Reshaping an antibody's grip on a DUF424 family protein

The target is a DUF424 family protein from Archaea. The site studied here poses a mixed chemical problem. Its strands offer greasy and aromatic side chains, among them F13, L35, I42, F68 and Y108, but polar or charged neighbors such as H15, K40, H104 and Q106 sit between them. A loop at P16 and V17 forms one edge, and the helix residues G47, F48 and Y49 form another. A binder has to cover the greasy parts closely without stranding its own charges there, and it has to satisfy the exposed backbone of the strands.

Target sequence: MQKEKFIAWLKQFSHPVGHTIAACDLPLLGRTLTLNSNGKEISVNAGFYGGKKVTKDELIFHLKRGDFLNLIGQEVVTTAEEIGAAHKESKVFLSSENDEEVPHVQVYKMKI

The binder is an antibody Fv with a heavy and a light chain, each numbered straight along its own sequence, not by an antibody scheme.

Starting antibody, heavy and light chains: VH: EVQLVESGGGLVKPGGSLKLSCAASGFTFSKNIMSWVRQTPEKRLEWVATIINDDSNKYYPDSVKGRFTISRDNAKNSLYLQMSSLRSEDTAMYYCARAEMTFGGMFLFEYWGQGTSVTVSS VL: EIVLTQSPALMAASPGEKVTITCSVSLSISTNGLFWYQQKSETSPKPWIYGTSNLVSGVPVRFSGSGSGTSYSLTISSMEAEDAATYYCQQFQSSPITFGGGTKLEIK

In silico complex, binder last:
Amino acid sequence: MQKEKFIAWLKQFSHPVGHTIAACDLPLLGRTLTLNSNGKEISVNAGFYGGKKVTKDELIFHLKRGDFLNLIGQEVVTTAEEIGAAHKESKVFLSSENDEEVPHVQVYKMKI
Amino acid sequence: EVQLVESGGGLVKPGGSLKLSCAASGFTFSKNIMSWVRQTPEKRLEWVATIINDDSNKYYPDSVKGRFTISRDNAKNSLYLQMSSLRSEDTAMYYCARAEMTFGGMFLFEYWGQGTSVTVSS
Amino acid sequence: EIVLTQSPALMAASPGEKVTITCSVSLSISTNGLFWYQQKSETSPKPWIYGTSNLVSGVPVRFSGSGSGTSYSLTISSMEAEDAATYYCQQFQSSPITFGGGTKLEIK
């Protein structure tokens, strides 16, 4: 029997036009990254992403139910792509101080 | 470069109707949340309407609900506001705005047009 | 509906002075749901601060934002002539979306 591992930080927001899921890979919380397209520094803000730690199954549950997704990191972005919640062509890339490439995606879900 | 250009404002009597337009360019219009925000002569900012992606996801404050209809034509990259039963308190500069999900935040009105003026007067 | 009350409505500051503008919120909101805009005469508002404390790209570092619950502020550490404008707070946490009444900041 395999123990479930936490893979991400996740926070939920209810607002006038829906429900936003903000999630990031565990190591990314509190870090500053640079958007590749324009050099802008982006903080992985604990106030936005730093809700609770979630397993992959918990992440998937929230990704399926959110109206808007704001995701940063290889684990959370790949999971969203695997379940069809995000398209691969929608992501942009951030860089760490070590030139590590970090994917980021914002998803506005289509209603059926 | 993102551009939003409003048109269709003018003078109208109370109880009248107007349709505002916003021509959008420089982004994939159909995939973006669009809003109307107005600024009164007293310089107060008031949210008027939001449309997410199509006709099923429209949001209004009670002050305009039932009188105003937001719509979009994605083929024409155009946003609309149909206003009816206009009142003197609807007098304002009407801005087309793109609501943006910011990195690390939720939504803000990041891009605004120059506005189109609506005056409701007897 | 959530009412945002800004104070002061009008103020002036000399170059180099510290400026603090406040936004009082009628119900407690999340810090992620509070935003600031700058508007200069004859122009549309510009996004300035998002999520209480995050500067929009291009905003000078002399600006900062803080707060929680029902009390928020925008601070300019050292006033410059170009900072003369009207500043609006805005909440995006609850319908309807609402703005503060504005603070007009003038240069002395």
């Amino acid at each position: 029997m395999q123990k479930e591992k936490f893979i991400a930080w996740l926070k939920q927001f209810s607002h006038p036009v829906g429900h936003t899921i903000a999630a990031c890979d565990l190591p990314l919380l509190g870090r500053t990254l640079t958007l590749n397209s324009n050099g802008k520094e982006i903080s992985v803000n604990a106030g936005f992403y730093g809700g609770k730690k979630v397993t992959k199954d918990e992440l998937i549950f929230h990704l399926k139910r959110g109206d808007f997704l704001n995701l940063i990191g290889q684990e959370v972005v790949t999971t969203a792509e695997e379940i069809g919640a995000a398209h691969k062509e929608s992501k942009v890339f951030l860089s760490s101080e070590n030139d590590e490439e970090v994917p980021h995606v914002q998803v506005y879900k289509m209603k059926i | 470069e993102v551009q939003l250009v409003e048109s269709g404002g003018g003078l109208v009597k109370p109880g009248g109707s107007l349709k505002l337009s916003c021509a959008a360019s420089g982004f994939t219009f159909s995939k973006n949340i669009m809003s109307w925000v107005r600024q009164t002569p007293e310089k107060r900012l008031e949210w008027v309407a939001t449309i997410i992606n199509d006709d099923s996801n429209k949001y209004y404050p009670d002050s305009v609900k039932g009188r105003f209809t937001i719509s979009r034509d994605n083929a024409k990259n155009s946003l609309y506001l149909q206003m009816s039963s206009l009142r003197s308190e609807d007098t304002a500069m009407y801005y087309c705005a793109r609501a943006e999900m910011t990195f690390g935040g939720m939504f803000l009105f990041e891009y605004w047009g120059q506005g189109t003026s609506v005056t409701v007067s007897s | 509906e959530i009412v945002l009350t800004q104070s002061p409505a009008l103020m002036a500051a000399s170059p180099g002075e510290k400026v603090t503008i406040t936004c009082s919120v009628s119900l407690s909101i999340s810090t992620n749901g509070l935003f600031w805009y700058q508007q200069k005469s004859e122009t549309s508002p510009k996004p300035w601060i998002y999520g209480t404390s995050n500067l929009v790209s291009g905003v000078p570092v002399r600006f900062s934002g803080s707060g929680s619950g029902t009390s928020y502020s925008l601070t300019i550490s050292s006033m410059e002539a170009e900072d003369a404008a009207t500043y609006y707070c805005q909440q995006f946490q609850s319908s309807p979306i609402t703005f503060g009444g504005g603070t007009k900041l003038e240069i002395k």

In the starting model, the third heavy loop does much of the work. Heavy M101, F103, M106 and F107 lie against the target's strands, while heavy T50, I52 and Y59 meet V17. Light N32 reaches F13 and F48, and light F92, S95 and I97 cover the P16 side.

Everything said here about structure and binding is computed; none of it has been measured. Each design is compared with the template, the best design so far, and replaces it only by scoring above it.

Design 1. The swap is light S95→D, in the third light loop, where the serine rests on the target's P16. The design scores level with the template, which stays. D95 still rests on P16. Elsewhere, heavy F103 picks up F48 and Y49, the backbone of heavy G105 bonds to T20, and light N32 loses F48. Proline carries no charge, so the new acid probably finds little to pair with there.

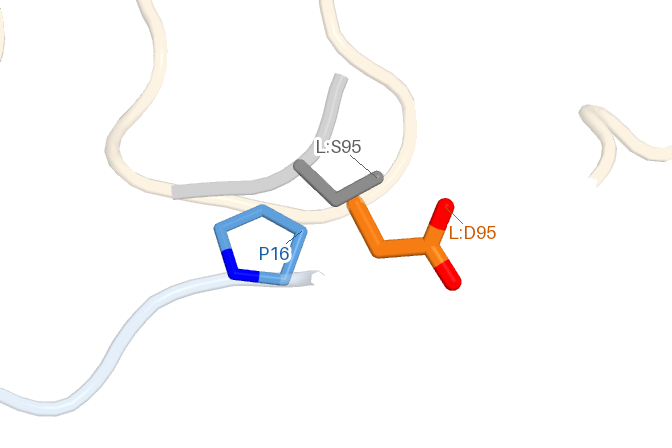
Light S95→D beside the target's P16, with the old side chain in gray, the new one in orange and the target residue in blue. Throughout, dashed lines are the polar contacts of just the one model drawn; some don't hold up in repeat predictions, and the text doesn't count them.

Design 2. The swap is heavy I33→R, in the first heavy loop. In the template, I33 packs against the target's F68 and Y108. The design scores far below the template and is dropped. The model finds no settled position for the arginine. A likely reason is that a long, charged side chain is poorly suited to a spot lined by two aromatic residues.

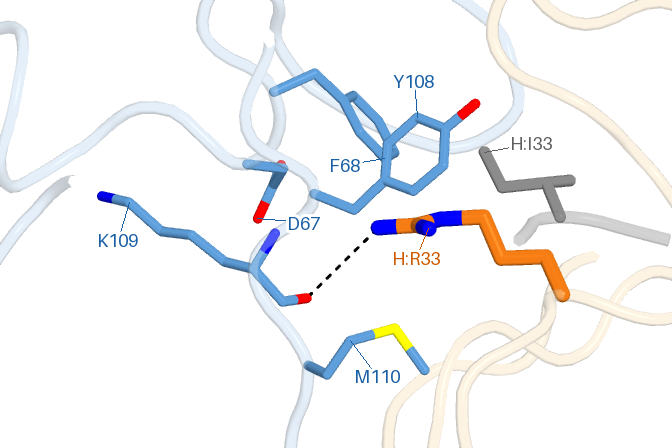
Heavy I33→R, with the target's D67, F68, Y108, K109 and M110.

Design 3. The swap is heavy F107→W, near the end of the third heavy loop. F107 lies against the target's H15, F68 and Y108. The design scores below the template, which stays. Tryptophan is also aromatic, but its placement here is uncertain. Its larger size may be the difficulty.

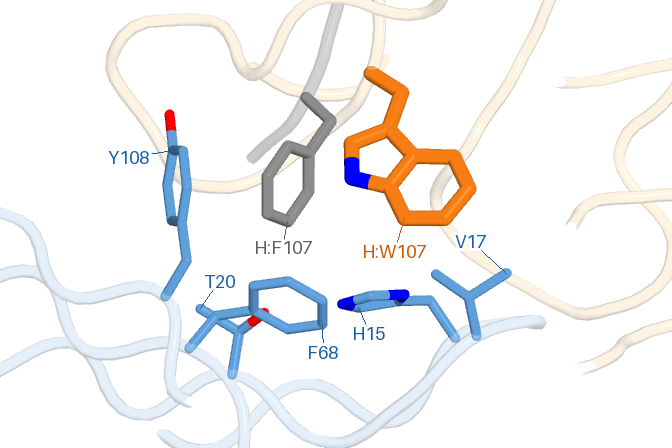
Heavy F107→W, with the target's H15, V17, T20, F68 and Y108.

Design 4. Two swaps arrive together: heavy I33→L in the first loop and heavy N57→Q in the second. I33 packs on the target's F68 and Y108, while N57 only grazes K111. The design scores above the template and becomes the new one. L33 keeps both aromatic contacts, and Q57 has no lasting contact with the target. Other contacts disappear: heavy I52 with V17, heavy M106 with F13 and light N32 with F48. The contacts therefore don't explain the gain, and nothing here shows which swap brings it.

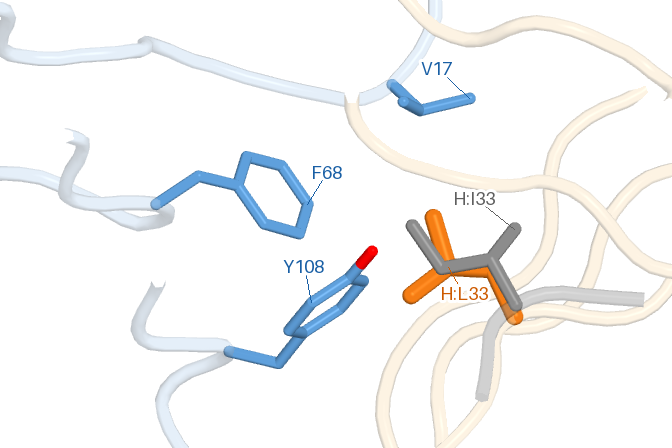
Heavy I33→L, with the target's V17, F68 and Y108.

Design 5. The swap is heavy E100→Y, at the start of the third heavy loop, where the glutamate makes only slight contact with the target's Y108. The design scores below the template, which stays. Y100 touches Q106 and Y108, but just as lightly. Meanwhile the backbone of heavy T102 loses its bond to N70, and light F92 loses P16. The larger aromatic ring seems to win no firm contact that would make up for these losses.

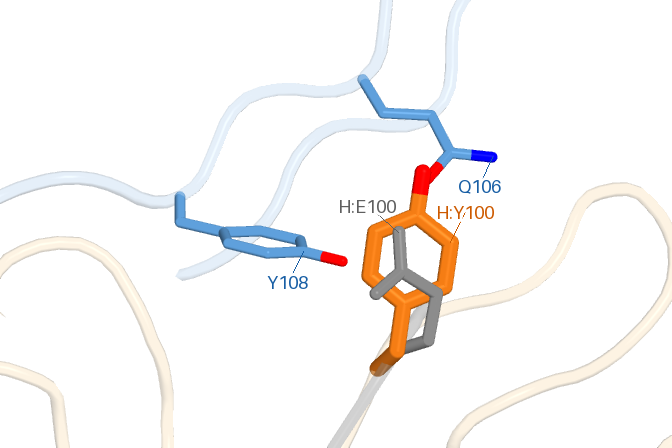
Heavy E100→Y, with the target's Q106 and Y108.

Design 6. Two swaps are made: heavy Y59→N, in the second heavy loop, and light S94→G, in the third light loop. Y59 packs on the target's V17, and its side chain hydrogen-bonds to that residue's backbone; S94 merely grazes P16. The design scores below the template and is dropped. N59 makes only faint contact with P16 and V17, and G94 grazes P16 as the serine did. Heavy M106 regains F13, and the side chain of light N32 bonds to the backbone of G47, yet the score still falls. The loss of tyrosine's broad ring is the plainer change, although the pair was not separated.

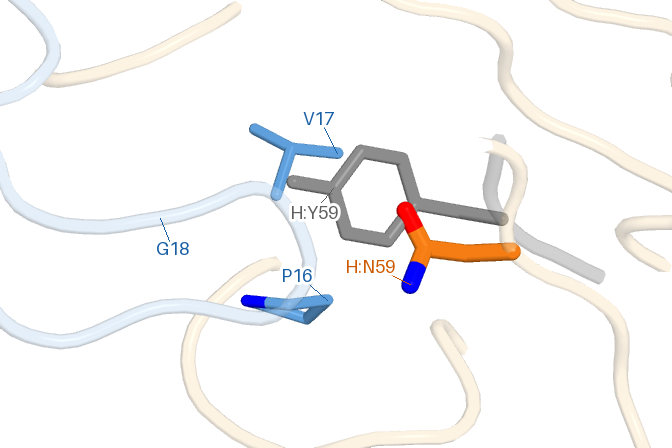
Heavy Y59→N, with the target's P16, V17 and G18.

Design 7. The swap is heavy M106→L, in the third heavy loop, where the template's methionine packs on the target's H15. The design scores above the template and takes its place. L106 reaches F13 as well as H15. Light N32 regains F48 and bonds through its side chain to the backbone of G47, and heavy F103 adds L35. One backbone bond, from heavy M101 to Q106, is lost. Leucine's compact, greasy side chain probably suits this spot better than methionine's longer one.

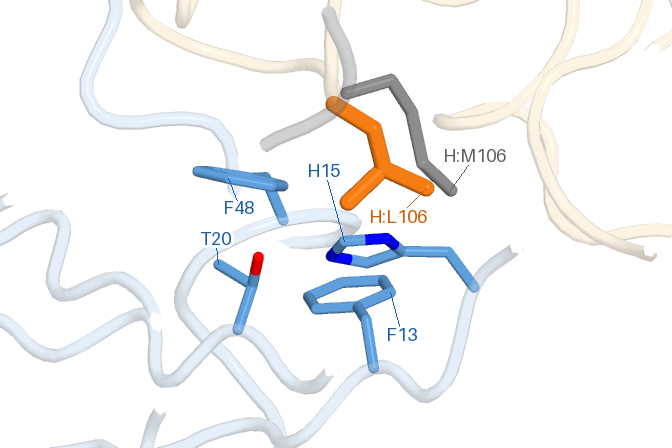
Heavy M106→L, with the target's F13, H15, T20 and F48.

Design 8. The swap is heavy L106→A, at the position just changed, where the leucine packs on the target's F13 and H15. The design scores far below the template, which stays. A106 has no lasting contact with the target. The backbone bond from heavy T102 to N70, the packing of heavy F103 on L35 and the bond from light N32 to G47 also vanish. Alanine is probably too small to fill the space.

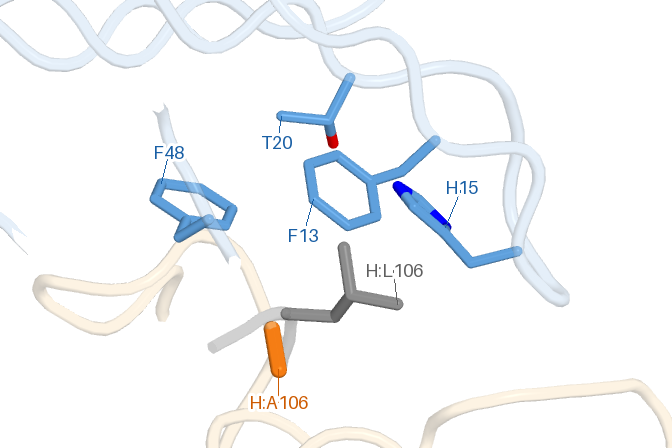
Heavy L106→A, with the target's F13, H15, T20 and F48.

Design 9. Heavy E100→I and light F92→I are made together. E100 barely meets the target's Y108, whereas F92, in the third light loop, covers H15, P16 and V17. The design scores below the template and is dropped. I100 touches Y108 as lightly as before, and I92 keeps only P16, while heavy N53 gains Y108. The smaller, non-aromatic side chain at light 92 may account for the lost coverage, but this pair alone cannot assign the blame.

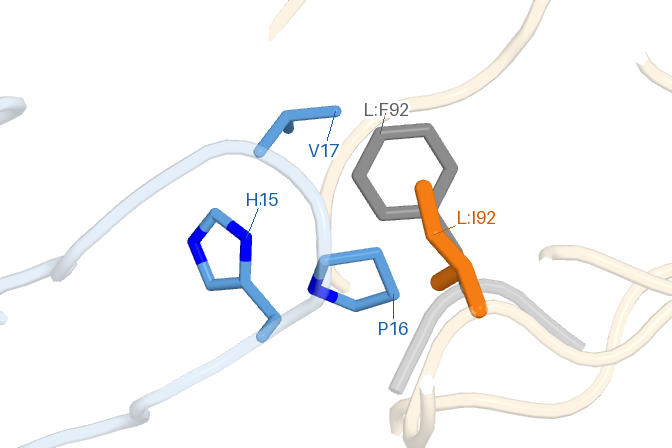
Light F92→I, with the target's H15, P16 and V17.

Design 10. The swap is light F92→V, made alone, in place of the phenylalanine that covers the target's H15, P16 and V17. The design scores far below the template, which stays. V92 only brushes H15 and P16 and no longer meets V17. Valine is smaller and lacks the flat ring, which probably leaves this edge poorly covered.

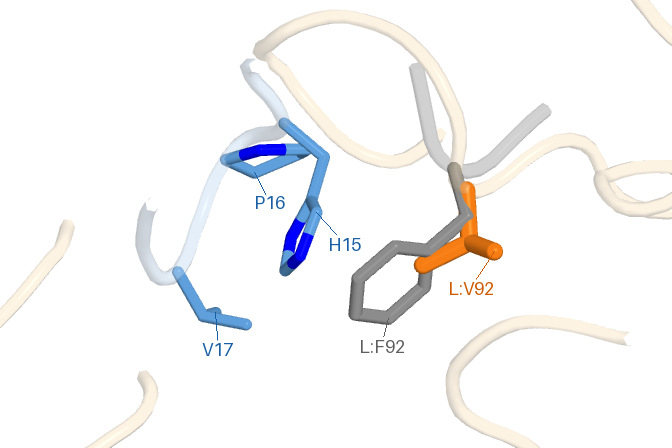
Light F92→V, with the target's H15, P16 and V17.

Design 11. The swap is heavy F103→I, in the middle of the third heavy loop, where the phenylalanine packs on the target's L35, I42 and H104. The design scores above the template and replaces it. I103 holds the same three residues. Nearby, the backbone of heavy G104 now bonds to N45 and Y49, and that of heavy G105 bonds to N70, while heavy L106 loses H15. A less bulky greasy side chain may let the loop settle closer.

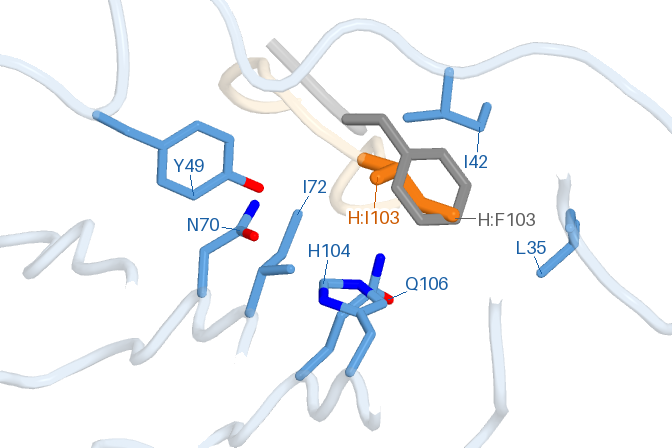
Heavy F103→I, with the target's L35, I42, Y49, N70, I72, H104 and Q106.

Design 12. The swap is heavy Q57→R, in the second heavy loop, where the glutamine has no lasting contact with the target. The design scores level with the template, which stays. R57 packs on the target's D67 and forms a salt bridge with it. The attraction of opposite charges may be offset by the cost of taking both out of water.

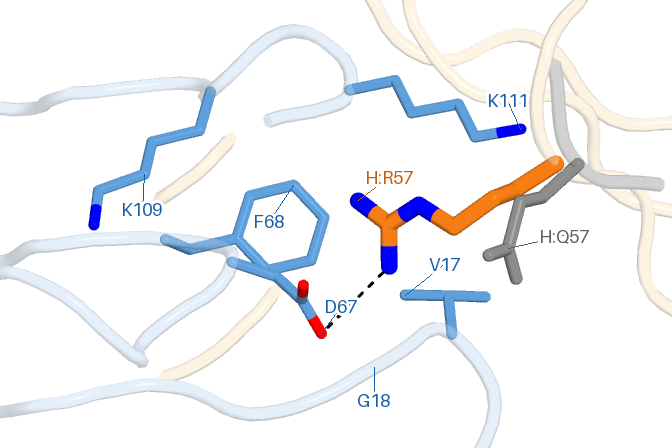
Heavy Q57→R, with the target's V17, G18, D67, F68, K109 and K111.

Design 13. Heavy F107→W returns on the newer template, joined by light L55→M in the second light loop. F107 now packs on the target's H15, V17, F68 and Y108; L55 lightly touches K40. The design scores far below the template and is dropped. W107 keeps H15, F68 and Y108 but loses V17, and M55 has no lasting contact. Heavy D54 loses M110, and the backbone bonds from heavy G104 to N45 and from heavy G105 to N70 disappear. Tryptophan's extra bulk is again a plausible cause, though the share owed to M55 is unknown.

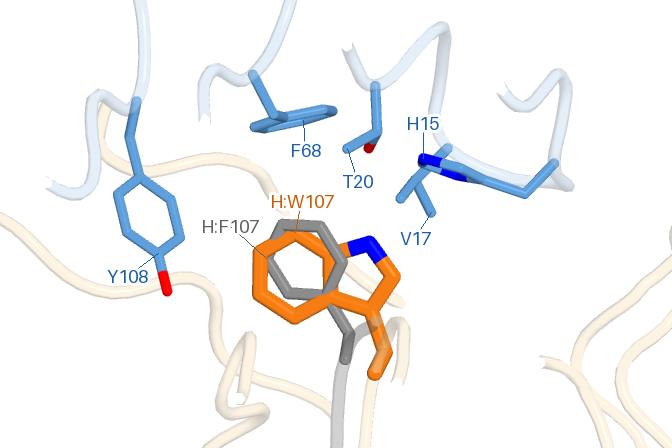
Heavy F107→W, with the target's H15, V17, T20, F68 and Y108.

Design 14. The swap is heavy G105→A, in the third heavy loop, where the glycine's backbone bonds to the target's N70. The design scores far below the template, which stays. A105 loses that bond and only brushes F48, and heavy I103 lets go of L35. Even one added methyl group may be too much at this point.

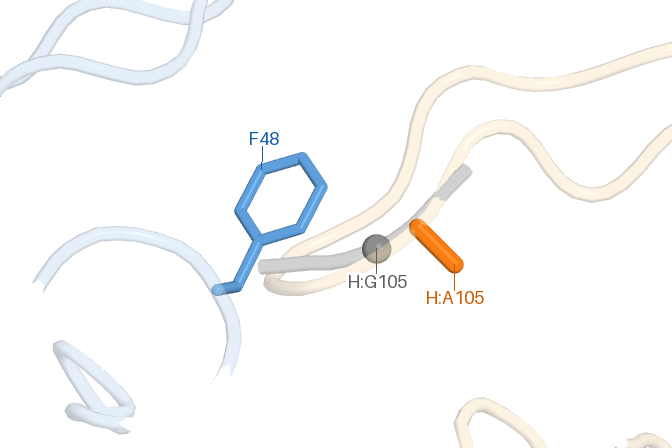
Heavy G105→A, beside the target's F48.

Design 15. The swap is heavy T102→M, also in the third heavy loop, where the threonine bonds to the target's N70 through its backbone. The design scores above the template and takes its place. M102 keeps the backbone bond, while heavy D54 loses M110. The listed contacts show no gain that would explain the result.

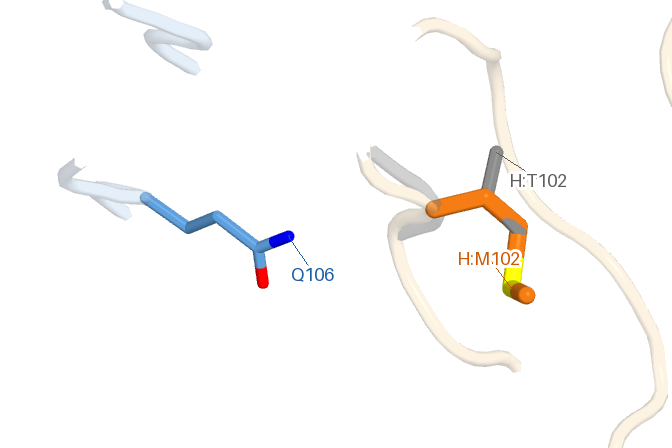
Heavy T102→M, beside the target's Q106.

This last template is the best design overall, and it scores far above the starting antibody. It carries five swaps, all in the heavy chain: I33→L, N57→Q, T102→M, F103→I and M106→L.

Final antibody, heavy and light chains: VH: EVQLVESGGGLVKPGGSLKLSCAASGFTFSKNLMSWVRQTPEKRLEWVATIINDDSQKYYPDSVKGRFTISRDNAKNSLYLQMSSLRSEDTAMYYCARAEMMIGGLFLFEYWGQGTSVTVSS VL: EIVLTQSPALMAASPGEKVTITCSVSLSISTNGLFWYQQKSETSPKPWIYGTSNLVSGVPVRFSGSGSGTSYSLTISSMEAEDAATYYCQQFQSSPITFGGGTKLEIK

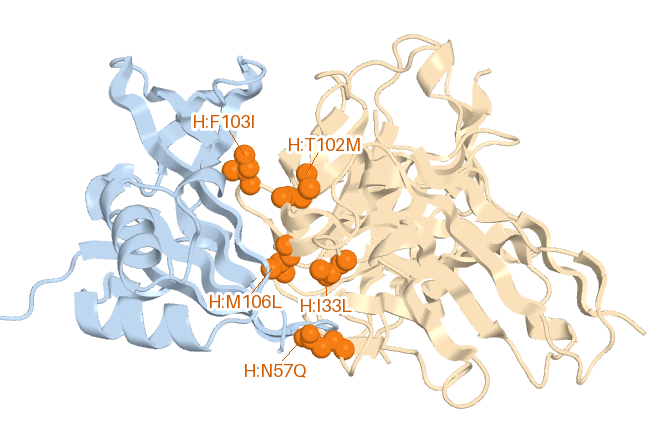
The whole final complex, with the target in pale blue, the antibody in pale orange and the side chains that differ from the start as orange spheres.

What this target wants from a binder, as far as the predictions go, is a greasy, closely fitted third heavy loop with support on both sides. At heavy 106 they favor leucine over methionine, and alanine fares badly. At heavy 103 they favor isoleucine over phenylalanine against L35, I42 and H104. Heavy 107 is best left as phenylalanine, since both designs with tryptophan fall short, one of them with a second swap. Heavy 105 is best kept as glycine. Methionine is favored at heavy 102, for reasons the contacts don't reveal.

Around that loop, heavy 33 calls for an uncharged, greasy side chain facing F68 and Y108. Leucine serves there, though its gain came jointly with Q57, and arginine does badly. Light 92 favors phenylalanine over H15, P16 and V17; valine alone is costly, and isoleucine falls short in a paired design. Heavy Y59 looks worth keeping beside V17, with the doubt that its replacement was tested only alongside another swap. Heavy M101, which packs on F68, N70, Q106 and Y108 in the final model, was never varied, so its contacts suggest importance without testing it.

The predictions advise against charge at heavy 33, extra bulk at heavy 105 and 107, and undersized side chains at heavy 106 and light 92. They also caution that a new contact is not automatically a gain: the salt bridge to D67 leaves the score level, as does an acid placed against P16.